The starting design is a nanobody that lays its CDR1 loop across a largely helical patch of its target, a Rap1a immunity protein domain-containing protein from a Gammaproteobacteria bacterium. CDR2 and CDR3 add contacts alongside. All structures and binding effects here are predicted by computer, and none has been measured.

Target: MRRKGLLKWTLAALLISSAHSAKALNATRCVFLAKAYEFHLQDPATLSQSQAFDAAFFLGYVAGFVGAERSFTLPRESTLADWADIVGRFAKTHPELHDRSRAECVFKALTEAFQQA

Starting nanobody: EVQLVESGGGLVRAGGSLRLSCAASLRYLNFRFAVIGWFRQDPGKEREFVAAIDALEGSTSYPDSVKGRFTISKDNARNAVYLQMNNLKPEDTAVYYCAVGLSFTDRAELYRYWGQGTQVTVSS

The two are predicted to dock like this:
């Protein structure tokens, strides 16, 4: 596996790296938020492992973004579930933004929803 | 704070029509992100889902018991939602409640804020 093996590993590492880079690039875009939100809405028993990971990552990403973002204050009564619904529905209804960074779309969704005028 | 005010209830004969209104004051939430639901309740029974609208994209949902007879619509400029009820039947008699949430769902427990209700009575 490794030597001839080395060529296979190099190709496999390149393919894994390329697939990982392509997946990471897709996961860093707004379209990921829309797709992962759709998985989040489904019965967990119906999801593949990859879909379940994406749904969980989506929630963790939104929570982490809000925890790190210093430029806005969200209502005290709002919850991660609220933020996930706002972000997911925003991304789903804005396909023109799908190629933008996911951070940009989380920021736009939350500021538009909670009125950072 | 969030305030929801229902109006348009009343007494109507079977086969008639009523239009319910829900005026929403959403201090911290842009109305276009709201999901507005209508529920109804007979005394001593659980609340029944009647209609929902996702104000962001205009998607709507109805149970089979009212589908084709009831229509939910929105006016984002007025922060208002309407329930047009046609071909009313005696079994539609109930208190009708407007509710606000952030999830497009027929589950009452996922709606955060509720109005006080408006009575609809359909006589035979």
């Amino acid at each position: 596996m490794r030597r001839k093996g080395l060529l296979k590993w190099t190709l496999a590492a390149l393919l894994i790296s390329s697939a990982h880079s392509a997946k990471a690039l897709n996961a860093t875009r707004c379209v990921f938020l829309a797709k992962a939100y759709e998985f989040h809405l489904q019965d967990p028993a119906t999801l593949s492992q990859s879909q379940a990971f994406d749904a969980a990552f989506f929630l963790g990403y939104v929570a982490g973004f809000v925890g790190a973002e210093r430029s806005f204050t969200l209502p005290r009564e709002s919850t991660l579930a609220d933020w996930a619904d706002i972000v997911g529905r925003f991304a789903k209804t804005h396909p023109e933004l799908h190629d933008r960074s996911r951070a940009e779309c989380v920021f736009k969704a939350l500021t538009e929803a909670f009125q950072q005028a | 704070e969030v305030q929801l005010v229902e109006s348009g209830g009343g007494l109507v004969r079977a086969g008639g029509s009523l239009r319910l209104s829900c005026a929403a004051s959403l201090r911290y939430l842009n109305f276009r992100f709201a999901v507005i639901g209508w529920f109804r309740q007979d005394p001593g029974k659980e609340r029944e889902f009647v209609a929902a609208i996702d104000a962001l994209e205009g998607s709507t949902s109805y149970p089979d018991s009212v589908k084709g007879r009831f229509t939910i619509s929105k006016d984002n400029a007025r922060n208002a939602v309407y329930l047009q009820m046609n071909n009313l039947k005696p079994e539609d008699t109930a208190v009708y409640y407007c509710a606000v949430g952030l999830s497009f769902t027929d589950r009452a427990e996922l709606y955060r804020y509720w109005g006080q209700g408006t009575q609809v009575t359909v006589s035979s």

Numbering is sequential along each chain, with no antibody scheme. Each step makes swaps in the nanobody and is compared with the reference, the best design so far.

## Step 1: R32L and R112F

Problem: Binder R32 pairs with target E112 and hydrogen-bonds to H94. Binder R112 pairs with target D82 and bonds to the E77 backbone. Can hydrophobic residues replace them?

Solution: The variant underperforms badly in silico, with no reliable pose. Losing two salt bridges is the likely cause.

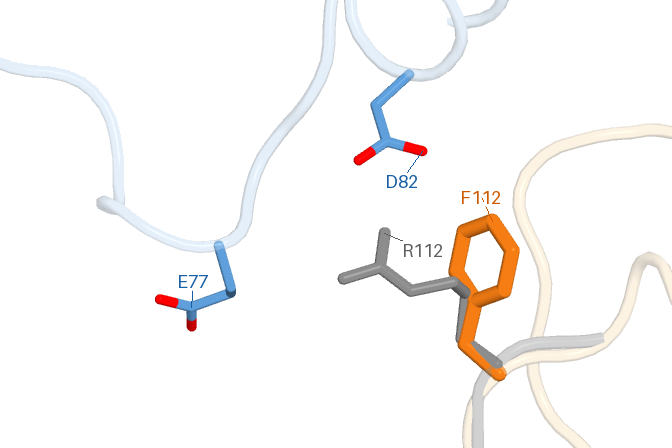
R112F, overlaid on the earlier pose near target E77 and D82, with the old side chain gray, the new orange and target residues blue. These views use one predicted model apiece and draw its polar contacts as dashes; the discussion ignores those that don't recur across predictions.

## Step 2: L29I and D54T

Problem: Binder L29 rests against target A113 and F114, and binder D54 forms a salt bridge with target R89. What do these β-branched replacements do?

Solution: The pair underperforms in silico. I29 keeps only F114, and T54 touches R89 without a charge, while binder E57 takes over the bridge. Binder L102 also loses target I86. Either swap could be responsible.

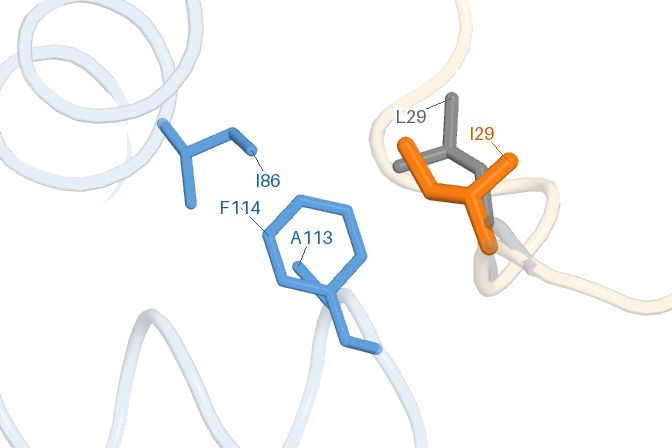
L29I beside target I86, A113 and F114.

## Step 3: L29V

Problem: Is valine enough where binder L29 meets target A113 and F114?

Solution: It underperforms by a wide margin in silico, and the complex becomes uncertain. Valine is probably too short to fill this hydrophobic spot.

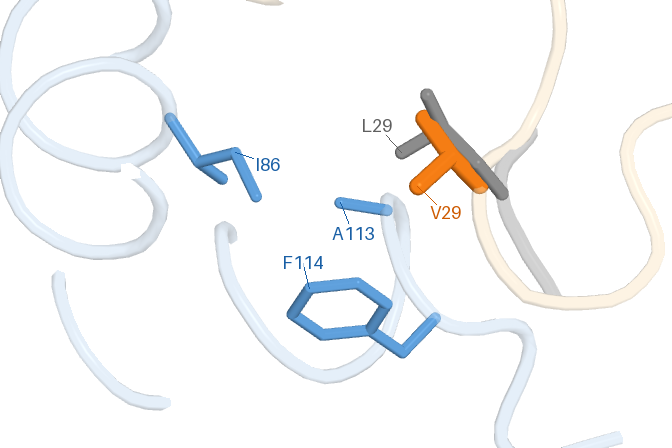
L29V on the earlier pose, near target I86, A113 and F114.

## Step 4: R32M and R112K

Problem: Binder R32 and R112 pair with target E112 and D82, respectively. What if one loses its charge and the other keeps it?

Solution: In silico, the design underperforms severely and finds no dependable placement. Methionine cannot form a salt bridge, and lysine offers fewer hydrogen bonds than arginine; either may matter.

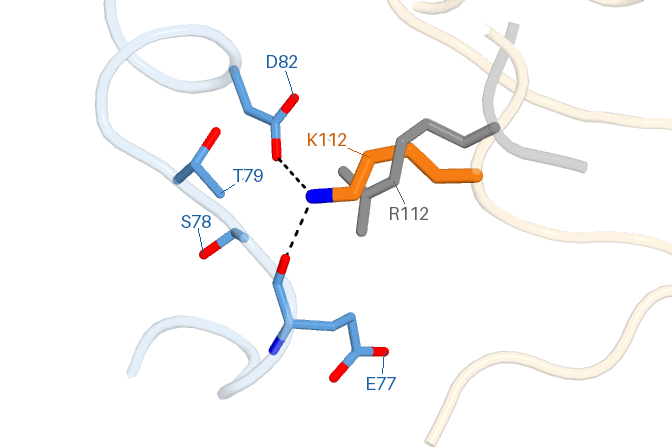
R112K among target E77, S78, T79 and D82.

## Step 5: N30Q and A34L

Problem: Binder N30 bonds to the backbones of target E112 and A113, while binder A34 grazes target R89. How do larger residues fare?

Solution: This variant outperforms in silico and becomes the reference. Q30 keeps the A113 contacts but drops the E112 bond, and L34 still only grazes R89. Binder Y28 gains target E77, while binder L56 loses target T93. These shifts do not clearly explain the gain.

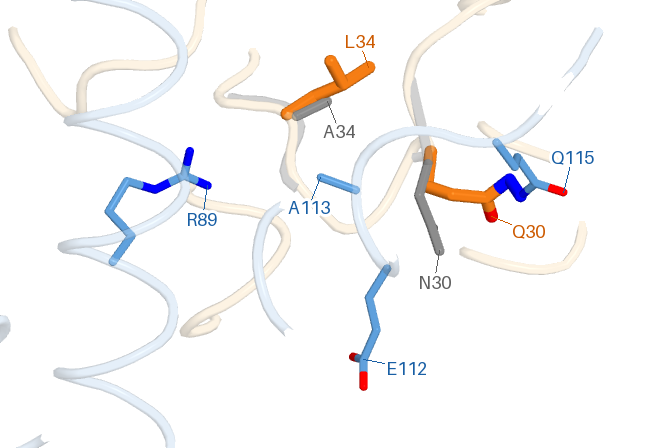
N30Q and A34L with target R89, E112, A113 and Q115.

## Step 6: R27E and L34K

Problem: Binder R27 only brushes target A117, as binder L34 does target R89. Do charges matter at such marginal positions?

Solution: The pair underperforms sharply in silico, leaving the pose unresolved. K34 might repel R89 or disturb its own loop, but the old contacts explain little.

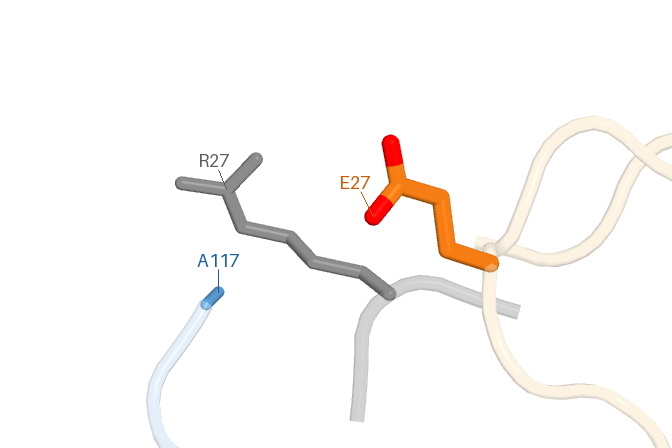
R27E on the earlier pose, near target A117.

## Step 7: L29R and L56D

Problem: Binder L29 touches target A113 and F114, and binder L56 leans on target R89. What happens when both become charged?

Solution: No convincing complex emerges, and the variant underperforms heavily in silico. Aspartate could in principle pair with R89, but arginine seems ill suited to the hydrophobic spot.

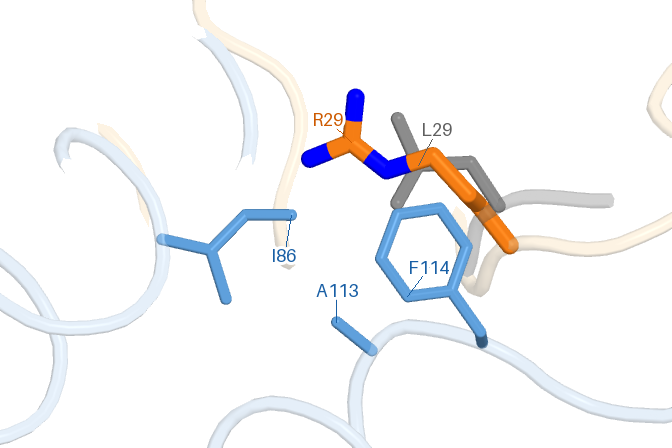
L29R on the earlier pose, near target I86, A113 and F114.

## Step 8: F33L and L56E

Problem: Binder F33 nestles among target I86, F90, E112 and A113, its backbone bonded to R89. Binder L56 also touches R89. Do leucine and glutamate suit these places?

Solution: They underperform greatly in silico, without a trustworthy pose. Losing the ring may leave a gap, although a charge at 56 is also suspect, having featured in step 7.

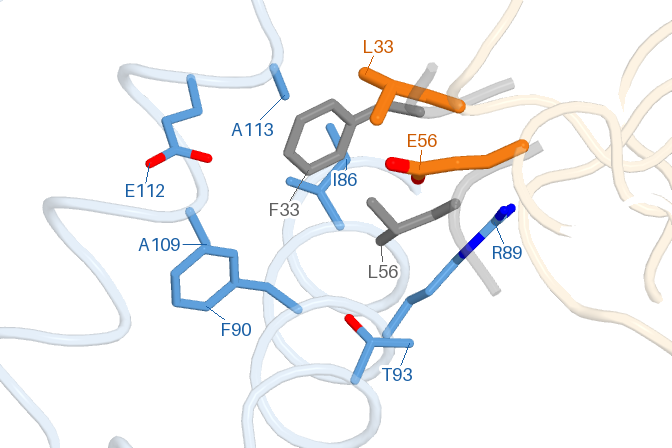
F33L and L56E with target I86, R89, F90, T93, A109, E112 and A113.

## Step 9: Y28L and Q30H

Problem: Binder Y28 covers target P75, E77 and A117, and binder Q30 holds target A113. What follows when one position loses a ring and the other gains one?

Solution: The result underperforms in silico. H30 keeps A113 and adds Q115, but L28 touches only P75. The lost tyrosine surface plausibly outweighs the addition.

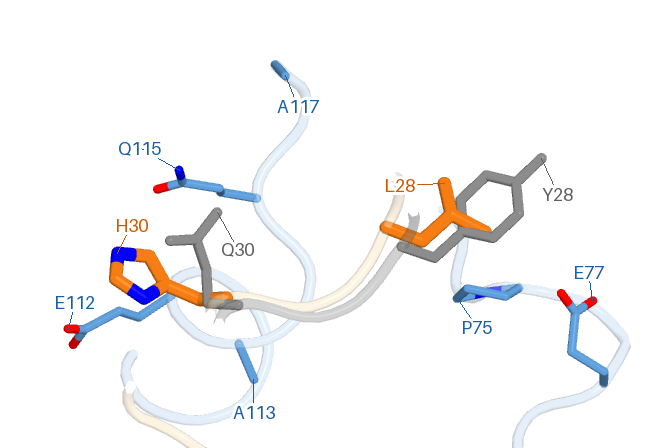
Y28L and Q30H with target P75, E77, E112, A113, Q115 and A117.

## Step 10: R32W

Problem: Binder R32 forms a salt bridge with target E112. Can tryptophan stand in?

Solution: Alone, this swap underperforms drastically in silico and leaves no credible pose. With steps 1 and 4, it suggests that position 32 needs its positive charge.

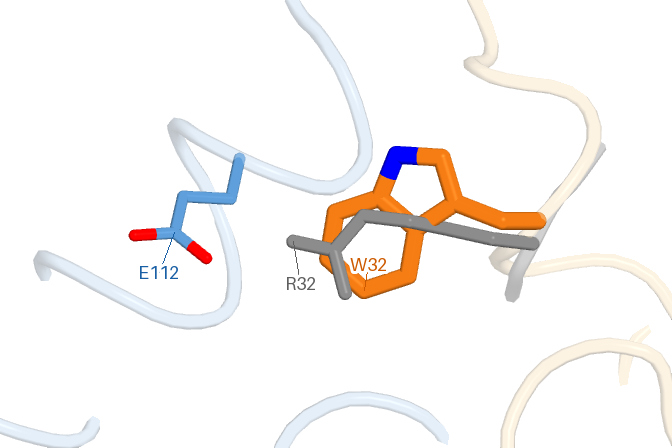
R32W beside target E112.

## Step 11: D54S and L102N

Problem: Binder D54 pairs with target R89. Binder L102 lies against target D82 and I86, its backbone bonded to R89. Will small polar residues serve?

Solution: In silico they underperform by far, and the placement is unreliable. A salt bridge and a hydrophobic side chain go together, so their costs cannot be separated.

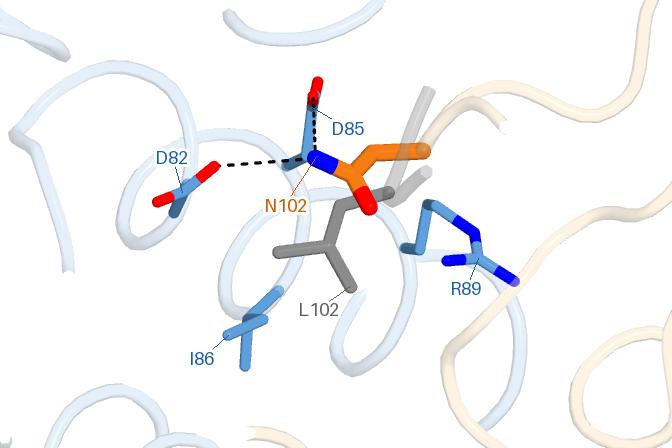
L102N among target D82, D85, I86 and R89.

## Step 12: L29I and L110Q

Problem: Binder L29 sits against target A113 and F114, while binder L110 makes no lasting target contact. How does this pairing compare?

Solution: It outperforms in silico, and both swaps carry forward. I29 holds A113 and F114, and Q110 stays off the target, so contacts do not explain the gain. Isoleucine evidently can fit, which casts suspicion on D54T in step 2, though the background differs.

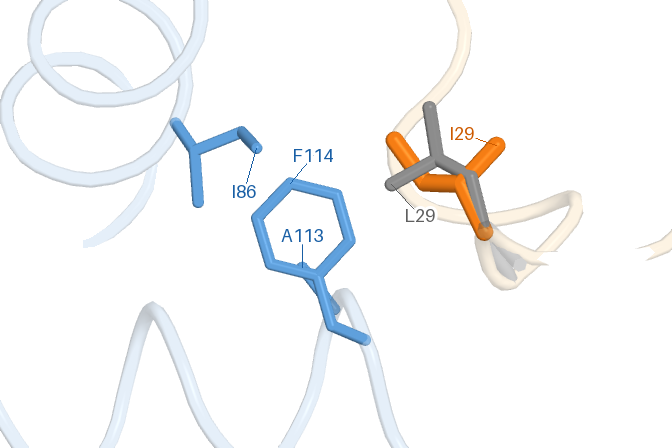
L29I with target I86, A113 and F114.

## Step 13: V35N and D54L

Problem: Binder V35 lightly touches target R89, the partner of binder D54. What if the first turns polar and the second hydrophobic?

Solution: The variant underperforms markedly in silico, with no settled pose. Leucine cannot balance R89's charge, and N35 may also unsettle the nanobody.

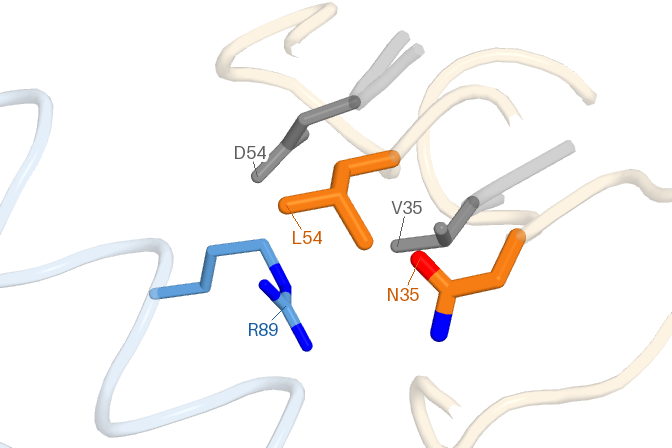
D54L and V35N near target R89.

## Step 14: R27S and D54L

Problem: Binder R27 now has no stable target contact, and binder D54 still pairs with target R89. Does a different companion swap change how leucine fares?

Solution: This version also underperforms badly in silico and lacks a reliable pose. The shared loss of D54 is the simplest explanation, though it is never tested alone.

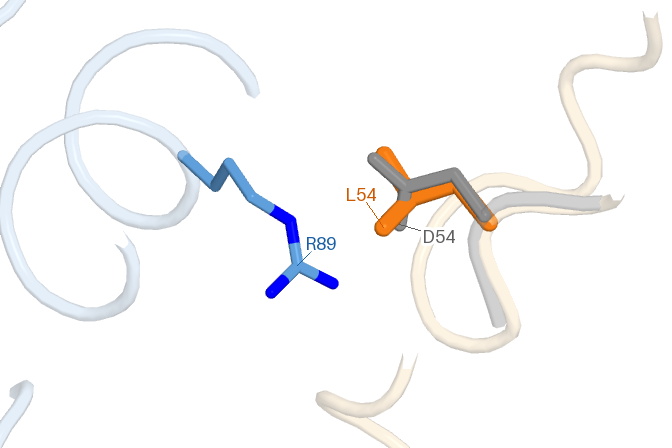
D54L on the earlier pose, near target R89.

## Step 15: E57A

Problem: Binder E57 rests against target T93. What does trimming it do?

Solution: Alanine outperforms in silico, giving a new reference. A57 only skims T93, but binder L56 gains target F90 and binder Q30 gains target Q115. Removing a charge with no salt-bridge partner may let the loops settle closer.

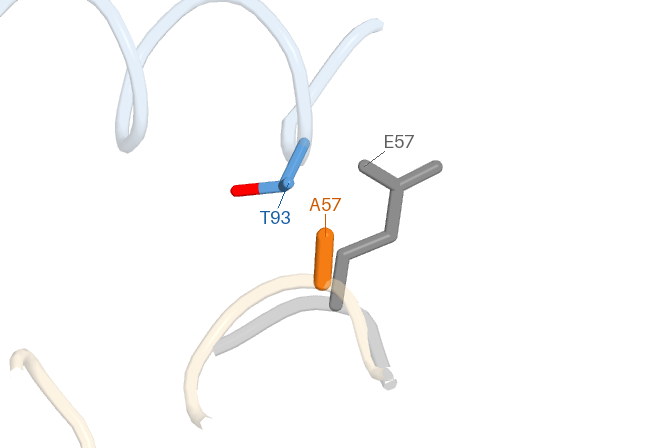
E57A beside target T93.

## Step 16: Q30N and F33V

Problem: Binder Q30 touches target A113 and Q115, and binder F33 spans target I86, F90, E112 and A113. How do shorter side chains do?

Solution: They underperform in silico. N30 regains the E112 backbone bond but loses Q115. V33 keeps its backbone bond to R89 yet no longer reaches I86 or F90, probably the greater cost.

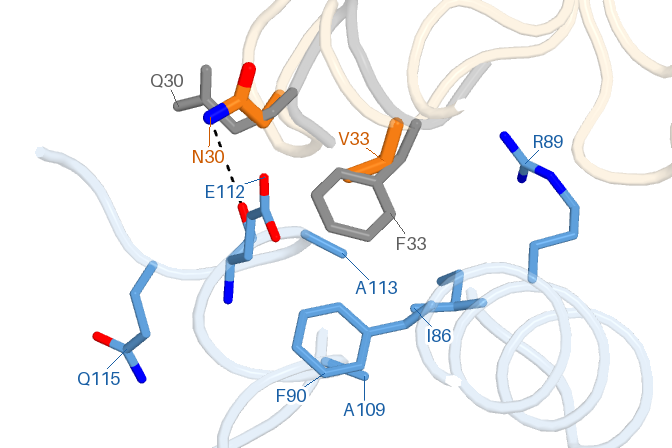
F33V and Q30N with target I86, R89, F90, A109, E112, A113 and Q115.

## The final design

The best design comes from step 15 and carries L29I, N30Q, A34L, E57A and L110Q. It far outperforms the start in silico, with a confidently predicted interface.

Final nanobody: EVQLVESGGGLVRAGGSLRLSCAASLRYIQFRFLVIGWFRQDPGKEREFVAAIDALAGSTSYPDSVKGRFTISKDNARNAVYLQMNNLKPEDTAVYYCAVGLSFTDRAEQYRYWGQGTQVTVSS

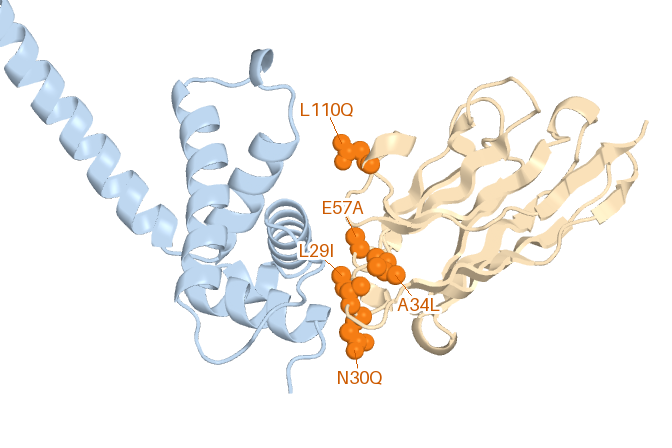
The final complex, with the target pale blue, the binder pale orange and side chains that differ from the start as orange spheres.

## What this target wants

The predictions favor a hydrophobic center. Binder F33 supplies a ring reaching target I86 and F90, and isoleucine or leucine at binder position 29 covers target A113 and F114. Binder Y28, L56 and L102 extend the packing, while Q30 holds the target's A113 backbone.

Around this center, the predictions favor three salt bridges: binder R32 to target E112, binder D54 to target R89, and binder R112 to target D82. At binder position 57, alanine is preferred to glutamate.

The clearest things to avoid are valine at binder position 29 and tryptophan at 32, each tested alone. Paired swaps also argue, less directly, against shrinking Y28 or F33, replacing D54, L102 or R112, and putting charges at 29, 34 or 56.